# Fitting a helical minibinder to an anti-sigma factor antagonist

Oily side chains gain from being buried, whereas charged ones pay for leaving water unless they find a partner. The site studied here, on an anti-sigma factor antagonist from a Bacteroidales bacterium, presented both kinds: leucines, isoleucines and a phenylalanine among acidic and basic residues. A binder had to cover the first while accommodating the second. All structures and binding effects described here were predicted by computer, and none was measured.

Target sequence: MFQISVTQKENPLIIKLSGRLDALTATDFNASVKEQLAGNANCPVFDVENLDYISSAGLRVFLLFINDYEEVNKKIGIIAPNEMVTEVFEISGIKDFVLVFDSVKEAVTFFSV

Starting binder, 67 residues: SPENMSPEEKARKLSFPVRVLPHIIKVGERLQRAIDSGASEERIRFVRDILIAMILARKQPIENFLQ

Computed backbone of the complex, before any changes:
């Protein structure tokens, strides 16, 4: 079952994703993230440690977020992608547009300076 | 000055729809190699669907929440 939760509200904003991000869940993902970002200028970091799968529909949503934040000179973050998610990101070249962290601790340290 | 920048430095100063174009070209080449090497239909579709997602992401969504 796909789940989205905010695990940290700021410094940085961390949104945890669990399960499968595919054509059935991508619309809910997009809508939920937009709701969390409404009135919030913080750039999100997505904790994907428990994300088992991402389809092209899920990839498109990430690319749209990347585009939106690049317009304000900010990069979204990604925490702990597994091998499958990493392959999608490598094929698409998405790693050139995002910050990748091995852990929540690494991400928090990066944003504390 | 901009004229003395490497291609990569110039690309970093451009908008995302422009900066993603080299990656789209690389995925297109990967798709062609998969076809030429006789990869499975599933693998070809996987790479093709990534390419399509990247192309579609270059279009501005109607609901851009950061504009």
């Amino acid at each position: 079952m796909f789940q989205i939760s905010v695990t940290q509200k700021e410094n940085p904003l961390i949104i945890k994703l669990s399960g499968r991000l595919d054509a059935l869940t991508a619309t809910d993902f997009n809508a939920s993230v937009k709701e969390q970002l409404a009135g919030n200028a913080n750039c999100p970091v997505f904790d994907v440690e428990n994300l088992d799968y991402i389809s092209s529909a899920g990839l498109r949503v990430f690319l749209l977020f990347i585009n939106d934040y690049e317009e304000v000179n900010k990069k979204i973050g990604i925490i702990a992608p597994n091998e499958m998610v990493t392959e999608v990101f490598e094929i698409s070249g998405i790693k050139d547009f995002v910050l990748v962290f091995d852990s929540v601790k690494e991400a928090v340290t990066f944003f504390s300076v | 000055s901009p004229e003395n920048m490497s291609p990569e430095e110039k690309a970093r100063k451009l908008s995302f729809p422009v900066r993603v174009l080299p990656h789209i070209i690389k995925v297109g080449e990967r798709l062609q190699r998969a076809i030429d090497s006789g990869a499975s239909e599933e693998r070809i579709r996987f790479v093709r669907d990534i390419l399509i997602a990247m192309i579609l992401a270059r279009k501005q969504p109607i609901e851009n929440f950061l504009q």

The binder laid two helices against the site. In each round, a script made one or two swaps in the working design, the best so far, and the variant was compared with it.

## Round 1: isoleucine in place of Ala53

The binder's Ala53, in the second helix, rested against the target's Ser56. Putting isoleucine there was predicted to be strongly deleterious, and the model could no longer place the binder reliably. A bulky, branched hydrocarbon probably suited this polar spot poorly. Alanine stayed.

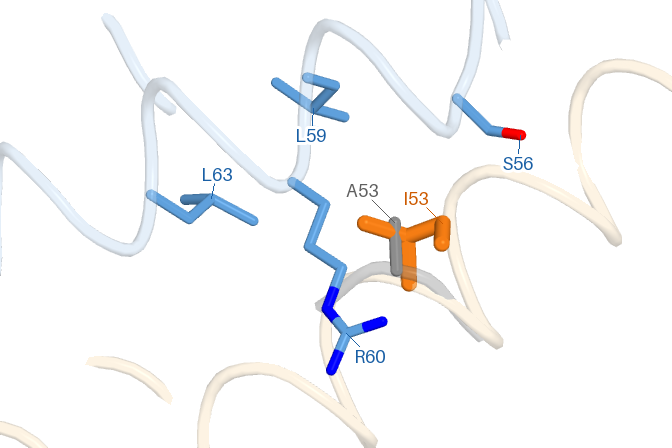
Isoleucine (orange, new) in place of Ala53 (gray, old), with the target's Ser56, Leu59, Arg60 and Leu63 in blue. Dashes in these pictures mark polar contacts in a single prediction; a bond that most other predictions lack is treated as absent in the text.

## Round 2: aspartate in place of Ala53, phenylalanine in place of Leu66

The binder's Ala53, beside the target's Ser56, was changed again, along with Leu66, which had no lasting contact with the target. By the model, this variant was more likely to bind, and it became the working design.

Asp53 formed a salt bridge with the target's Arg60 and hydrogen bonds to its Ser56 and the backbone of its Ala57. Phe66 lay against the target's Asp68, Tyr69 and Val72. Elsewhere, the binder's Asp49 backbone gained a hydrogen bond to the target's Ser56. A short carboxylate seemed well matched to a hydroxyl and a positive charge, but either swap could have supplied the gain.

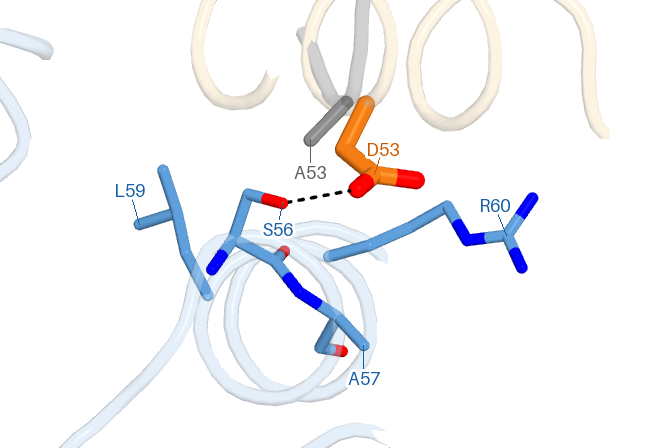
Aspartate in place of Ala53, with the target's Ser56, Ala57, Leu59 and Arg60.

## Round 3: glycine in place of Ala57

The methyl group of the binder's Ala57 touched the target's Leu63. Glycine made binding much less likely, by the model, and no dependable complex emerged. The swap removed a nonpolar contact and added backbone flexibility within a helix, either of which could explain the loss. It was discarded.

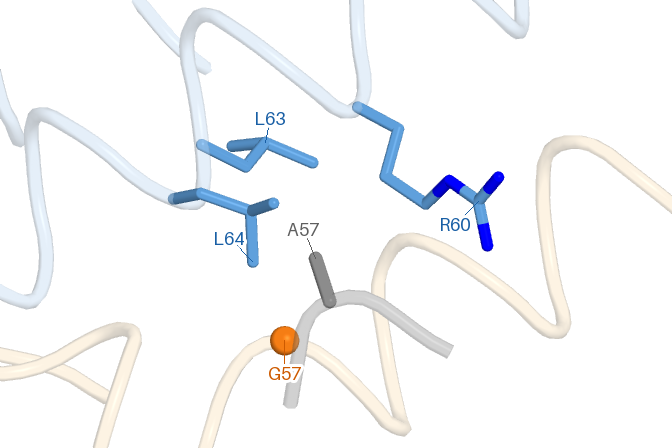
Glycine in place of Ala57, overlaid on the earlier pose, with the target's Arg60, Leu63 and Leu64.

## Round 4: lysine in place of Glu63, glutamate in place of Phe65

Near the binder's C terminus, Glu63 paired with the target's Lys34 and made a backbone hydrogen bond to its Asp68, despite their like charges. The binder's Phe65 nestled against the target's Lys34, Leu37, Phe65 and Asp68.

The pair was predicted to be highly deleterious and was dropped. The binder's position became uncertain. Reversing one charge and putting another on an oily patch were both plausible causes.

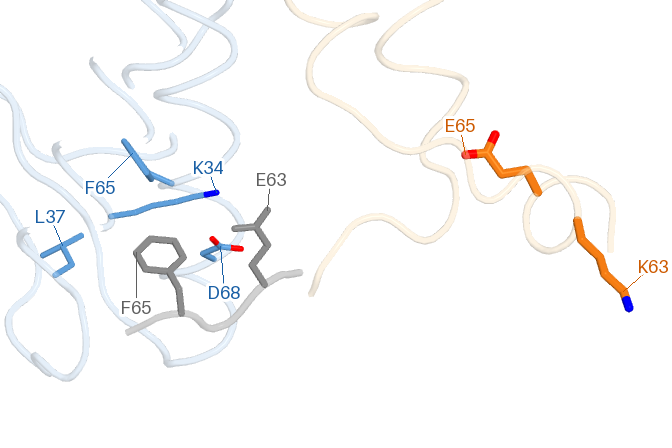
Lysine in place of Glu63 and glutamate in place of Phe65, overlaid on the earlier pose, with the target's Lys34, Leu37, Phe65 and Asp68.

## Round 5: alanine in place of Val20, phenylalanine in place of His23

In the binder's first helix, Val20 and His23 both touched the target's Phe97. His23 also met the target's Gly93 and hydrogen-bonded to its Asp96. The model rated the variant far less likely to bind and settled on no clear arrangement. Alanine offered less surface and phenylalanine lacked a hydrogen-bonding group, but their effects could not be separated. Neither was kept.

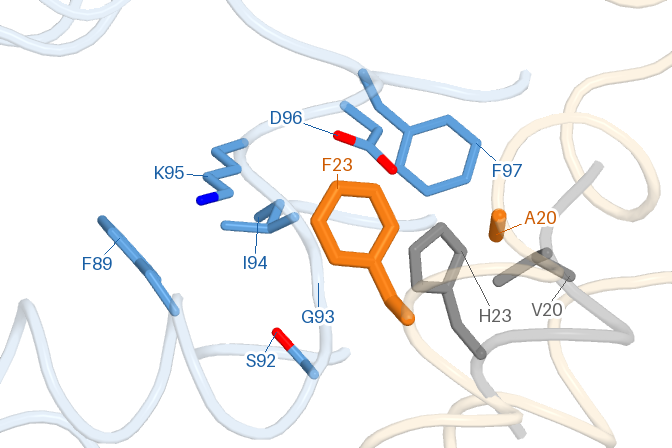
Alanine in place of Val20 and phenylalanine in place of His23, overlaid on the earlier pose, with target residues including Gly93, Asp96 and Phe97.

## Round 6: histidine in place of Asp49, glutamine in place of Phe65

The binder's Asp49 bonded through its backbone to the target's Ser56, while its Phe65 covered the patch around the target's Leu37. A strongly deleterious effect was predicted, so the working design stood.

His49 preserved the backbone bond. Gln65 found no consistent partner, and the neighboring Ile62 and Glu63 lost contacts too. This pattern suggested that the binder's tail had loosened without its aromatic ring, although histidine may have contributed.

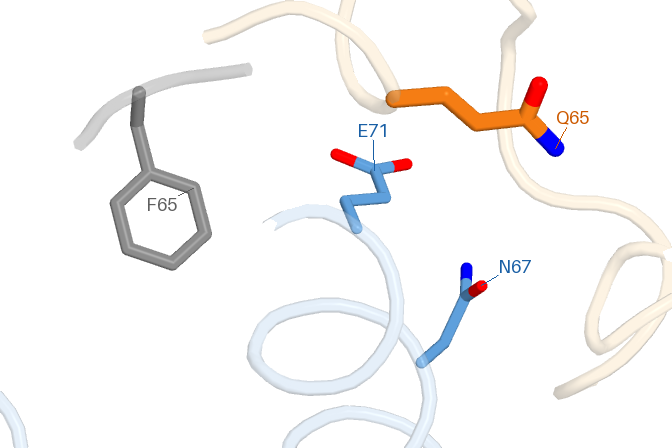
Glutamine in place of Phe65, with the old binder overlaid on the new pose and the target's Asn67 and Glu71.

## Round 7: histidine in place of Arg19

The binder's Arg19 lay along the target's Phe97 and formed a salt bridge with its Glu70. With histidine, binding was much less likely by the model, which gave no trustworthy placement. Shorter and mostly uncharged, histidine presumably could not do both jobs. Arginine remained.

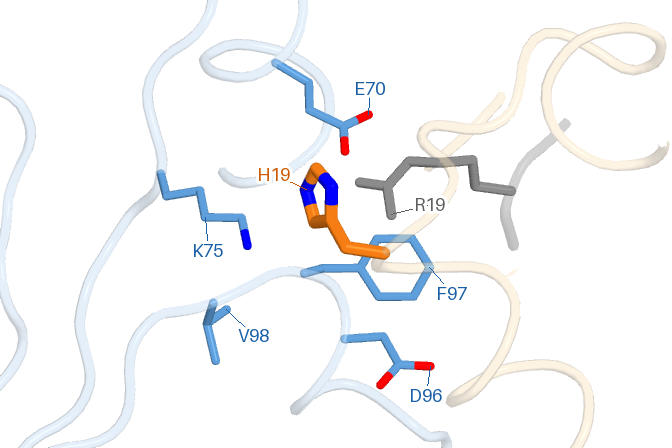
Histidine in place of Arg19, overlaid on the earlier pose, with target residues including Glu70, Asp96 and Phe97.

## Round 8: arginine in place of His23

This time the binder's His23, which touched the target's Gly93, Asp96 and Phe97, was changed alone. The swap was predicted to be severely deleterious, left the complex ill defined and was rejected. Arginine could in principle have paired with the aspartate, so the result suggested that the compact shape of histidine mattered as well as its polarity.

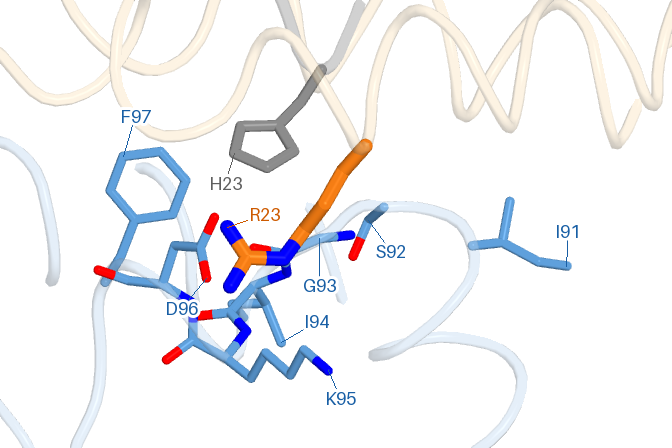
Arginine in place of His23, overlaid on the earlier pose, with target residues including Gly93, Asp96 and Phe97.

## Round 9: glutamate in place of Asp53, leucine in place of Phe65

The binder's Asp53 engaged the target's Ser56, Ala57 and Arg60, and its Phe65 sat on the Leu37 patch. These conservative swaps were together predicted to be deleterious and were not retained.

Glu53 kept the salt bridge but lost both hydrogen bonds, and the bond from the binder's Asp49 also disappeared. Leu65 reached only the target's Lys34 and Asp68. Each position had given something up, so either could have been responsible.

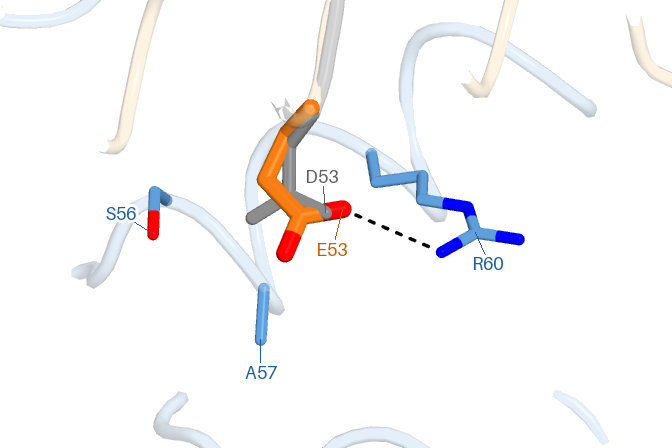
Glutamate in place of Asp53, with the target's Ser56, Ala57 and Arg60.

## Round 10: serine in place of His23, glutamine in place of Glu63

The binder's His23 hydrogen-bonded to the target's Asp96, and its Glu63 paired with the target's Lys34. By the model, the variant was far less likely to bind, with no reliable docking, and it was set aside. Serine may have been too small to fill histidine's place, but glutamine also removed a charge, so the cause remained open.

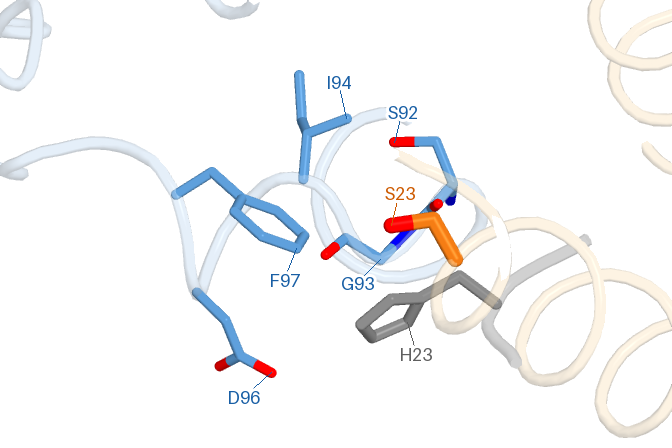
Serine in place of His23, with target residues including Gly93, Asp96 and Phe97.

## Round 11: tyrosine in place of Ile62

The binder's Ile62 leaned on the target's Asn67 and Glu71. Tyrosine was predicted to be beneficial and entered the working design.

The ring touched the target's Asp68 and Glu71, and the binder's distant Arg19 gained a hydrogen bond to the backbone of the target's Asp96. A ring with a polar tip may have suited this acidic surface better than pure hydrocarbon, or subtly reseated the binder.

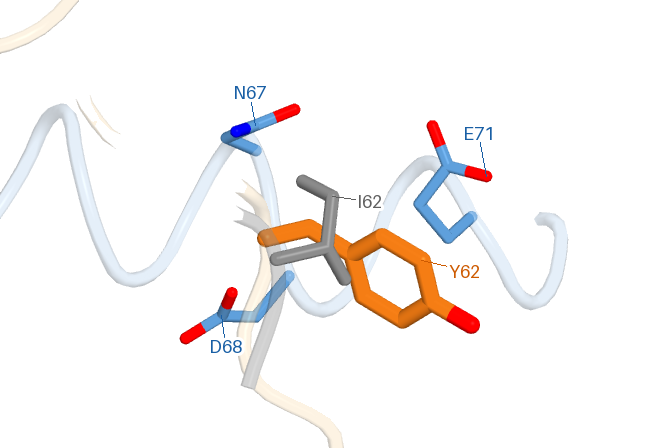
Tyrosine in place of Ile62, with the target's Asn67, Asp68 and Glu71.

## Round 12: glutamate in place of Asp53

The binder's Asp53, still bonded to the target's Ser56, Ala57 and Arg60, was now lengthened with no accompanying swap. The predicted effect was strongly deleterious, and aspartate stayed.

Again the salt bridge survived while the two hydrogen bonds vanished, as did those from the binder's Asp49 to Ser56 and Arg19 to Asp96 of the target. Since the charge was unchanged, the extra methylene had probably pushed the carboxylate out of hydrogen-bonding position.

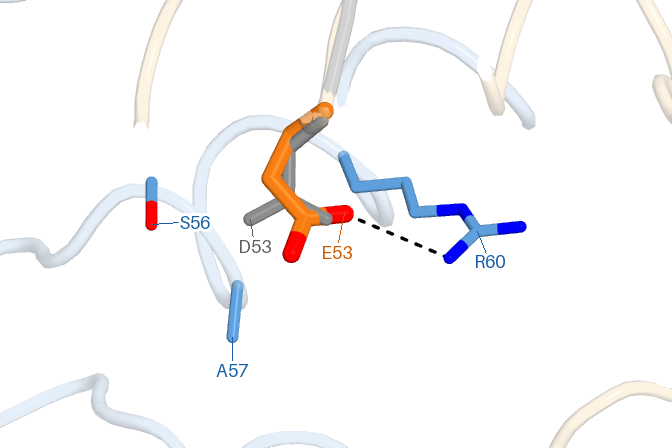
Glutamate in place of Asp53, with the target's Ser56, Ala57 and Arg60.

## Round 13: lysine in place of Arg43, arginine in place of Leu56

The binder's Arg43 formed a salt bridge with the target's Glu87, and its Leu56 lay against the target's Arg60. Binding became much less likely, by the model, and both swaps were dropped. No convincing complex was available to inspect. Repulsion between the new arginine and the target's Arg60 was one possible cause, and a weaker pairing with Glu87 another.

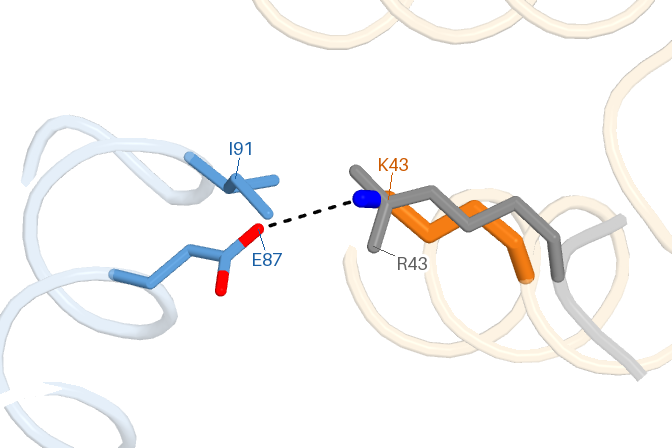
Lysine in place of Arg43, with the target's Glu87 and Ile91.

## Round 14: lysine in place of Arg43, leucine in place of Phe65

The binder's Arg43, partner of the target's Glu87, was now changed together with its Phe65 on the Leu37 patch. This combination was predicted to be deleterious and was not adopted.

Lys43 held no stable contact, perhaps because a single amine offers fewer bonding directions than a guanidinium group. Leu65 touched the target's Lys34, Asp68 and Tyr69 but missed its Leu37 and Phe65. Neither swap was tested alone.

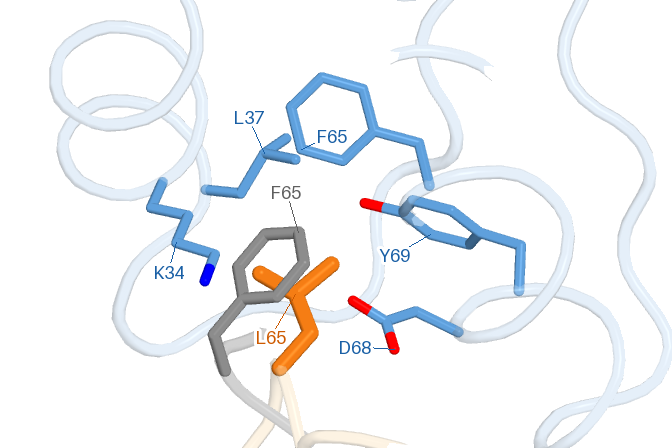
Leucine in place of Phe65, with the target's Lys34, Leu37, Phe65, Asp68 and Tyr69.

## Round 15: alanine in place of Pro61

The binder's Pro61, late in the second helix, only grazed the target's Asn67. The alanine variant was more likely to bind, by the model, and became the working design.

Ala61 made equally little contact. However, the binder's Arg12 gained a hydrogen bond to the backbone of the target's Glu71, and its Lys13 formed a salt bridge with that glutamate. Meanwhile the binder's Tyr62 lost its contacts and Glu63 its salt bridge. Proline lacks the amide hydrogen that a helix uses, so removing it may have reshaped the tail and let the first helix reach the target's Glu71.

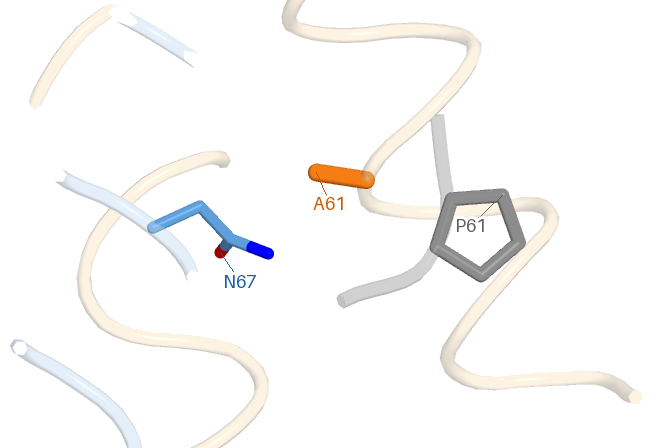
Alanine in place of Pro61, with the target's Asn67.

## Round 16: lysine in place of Met54

The binder's Met54 fitted against the target's Leu63 and Ser92. Lysine was predicted to be highly deleterious and was rejected.

It kept both contacts and even added a hydrogen bond to the backbone of the target's Ser92, though the binder's Phe46 lost touch with the target's Glu87. One hydrogen bond probably could not repay the cost of taking a charge out of water beside a leucine.

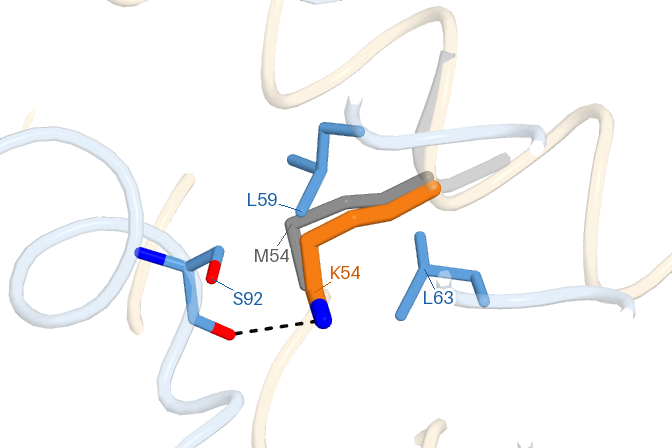
Lysine in place of Met54, with the target's Leu59, Leu63 and Ser92.

## Round 17: asparagine in place of Asp49

The binder's Asp49 reached the target's Ser56 through a backbone hydrogen bond. Asparagine was predicted to be neutral, leaving the working design unchanged. The bond persisted, as one might expect of a contact that did not use the side chain.

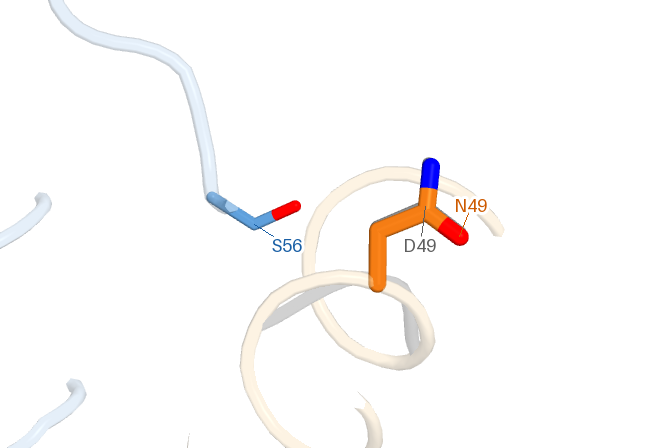
Asparagine in place of Asp49, with the target's Ser56.

## Round 18: tyrosine in place of Phe46

The binder's Phe46 covered the target's Glu87, Val88 and Ile91. By the model, tyrosine left binding about as likely as before, and it was not carried forward.

Tyr46 kept the two nonpolar contacts and hydrogen-bonded to the target's Glu87, while the binder's Ile50 slipped off the target's Leu59. The new bond may merely have replaced bonds to water.

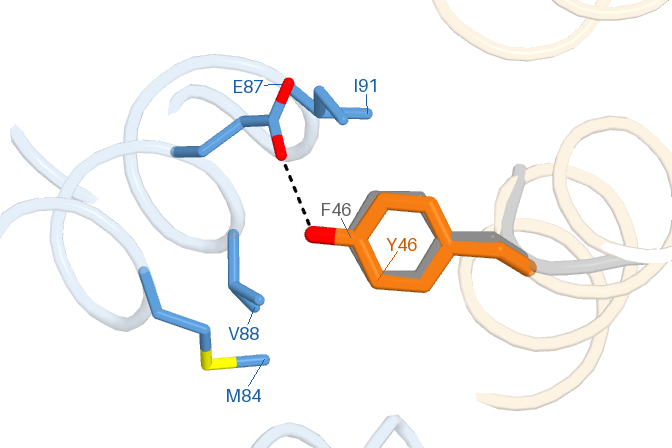
Tyrosine in place of Phe46, with the target's Met84, Glu87, Val88 and Ile91.

## Round 19: serine in place of Leu56

The binder's Leu56 rested on the target's Arg60. The prediction for serine was neutral, so leucine remained. Serine scarcely reached the arginine, and the binder's Phe46 lost contact with the target's Glu87, suggesting that neither contact contributed much.

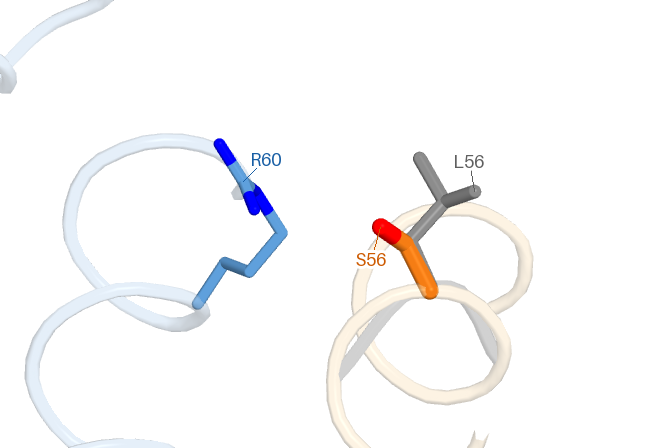
Serine in place of Leu56, with the target's Arg60.

## The resulting design

The best design overall came from round 15. It carried aspartate in place of Ala53, alanine in place of Pro61, tyrosine in place of Ile62 and phenylalanine in place of Leu66. By the model, it was far more likely to bind than the starting binder, and its interface was predicted with confidence.

Final sequence: SPENMSPEEKARKLSFPVRVLPHIIKVGERLQRAIDSGASEERIRFVRDILIDMILARKQAYENFFQ

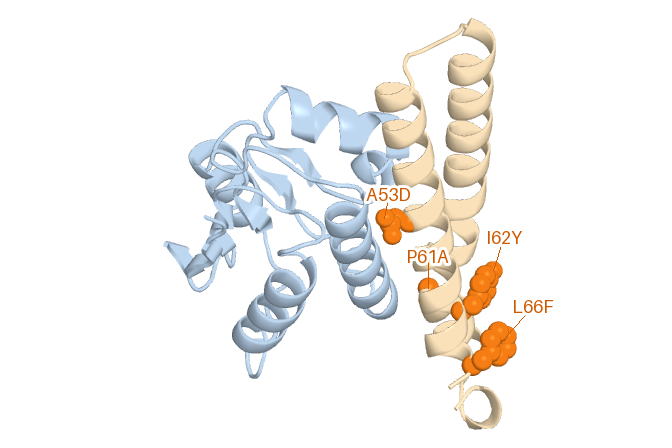
The whole final complex, with the target pale blue, the binder pale orange and the side chains that differ from the start as orange spheres.

## What the predictions favored at this site

On the binder's first helix, the predictions favored the long, positive Arg19 for the target's Glu70 and the compact, polar ring of His23 for its Asp96. The binder's Phe16 and Val20 joined them around the target's Phe97, while Arg12 and Lys13 engaged the target's Glu71.

On the second helix, they favored a short acid at position 53, facing the target's Ser56 and Arg60, with uncharged Met54 and small, helix-forming Ala57 against the target's Leu63. An aromatic ring at binder position 46 and the aliphatic Ile50 covered the target's Ile91, and Arg43 paired with its Glu87. Binder positions 49 and 56 tolerated asparagine and serine, respectively.

In the binder's tail, alanine was favored over proline at 61. Every variant that replaced Phe65 fared worse, though always with a second swap. Neither that ring nor Tyr62 or Phe66 held a steady target contact in the final model, so their roles remained uncertain.

The predictions argued against isoleucine or glutamate at binder position 53, lysine at 54, glycine at 57, histidine at 19 and arginine at 23. Side-chain length and surroundings seemed to matter as much as charge, and an added hydrogen bond did not by itself improve predicted binding.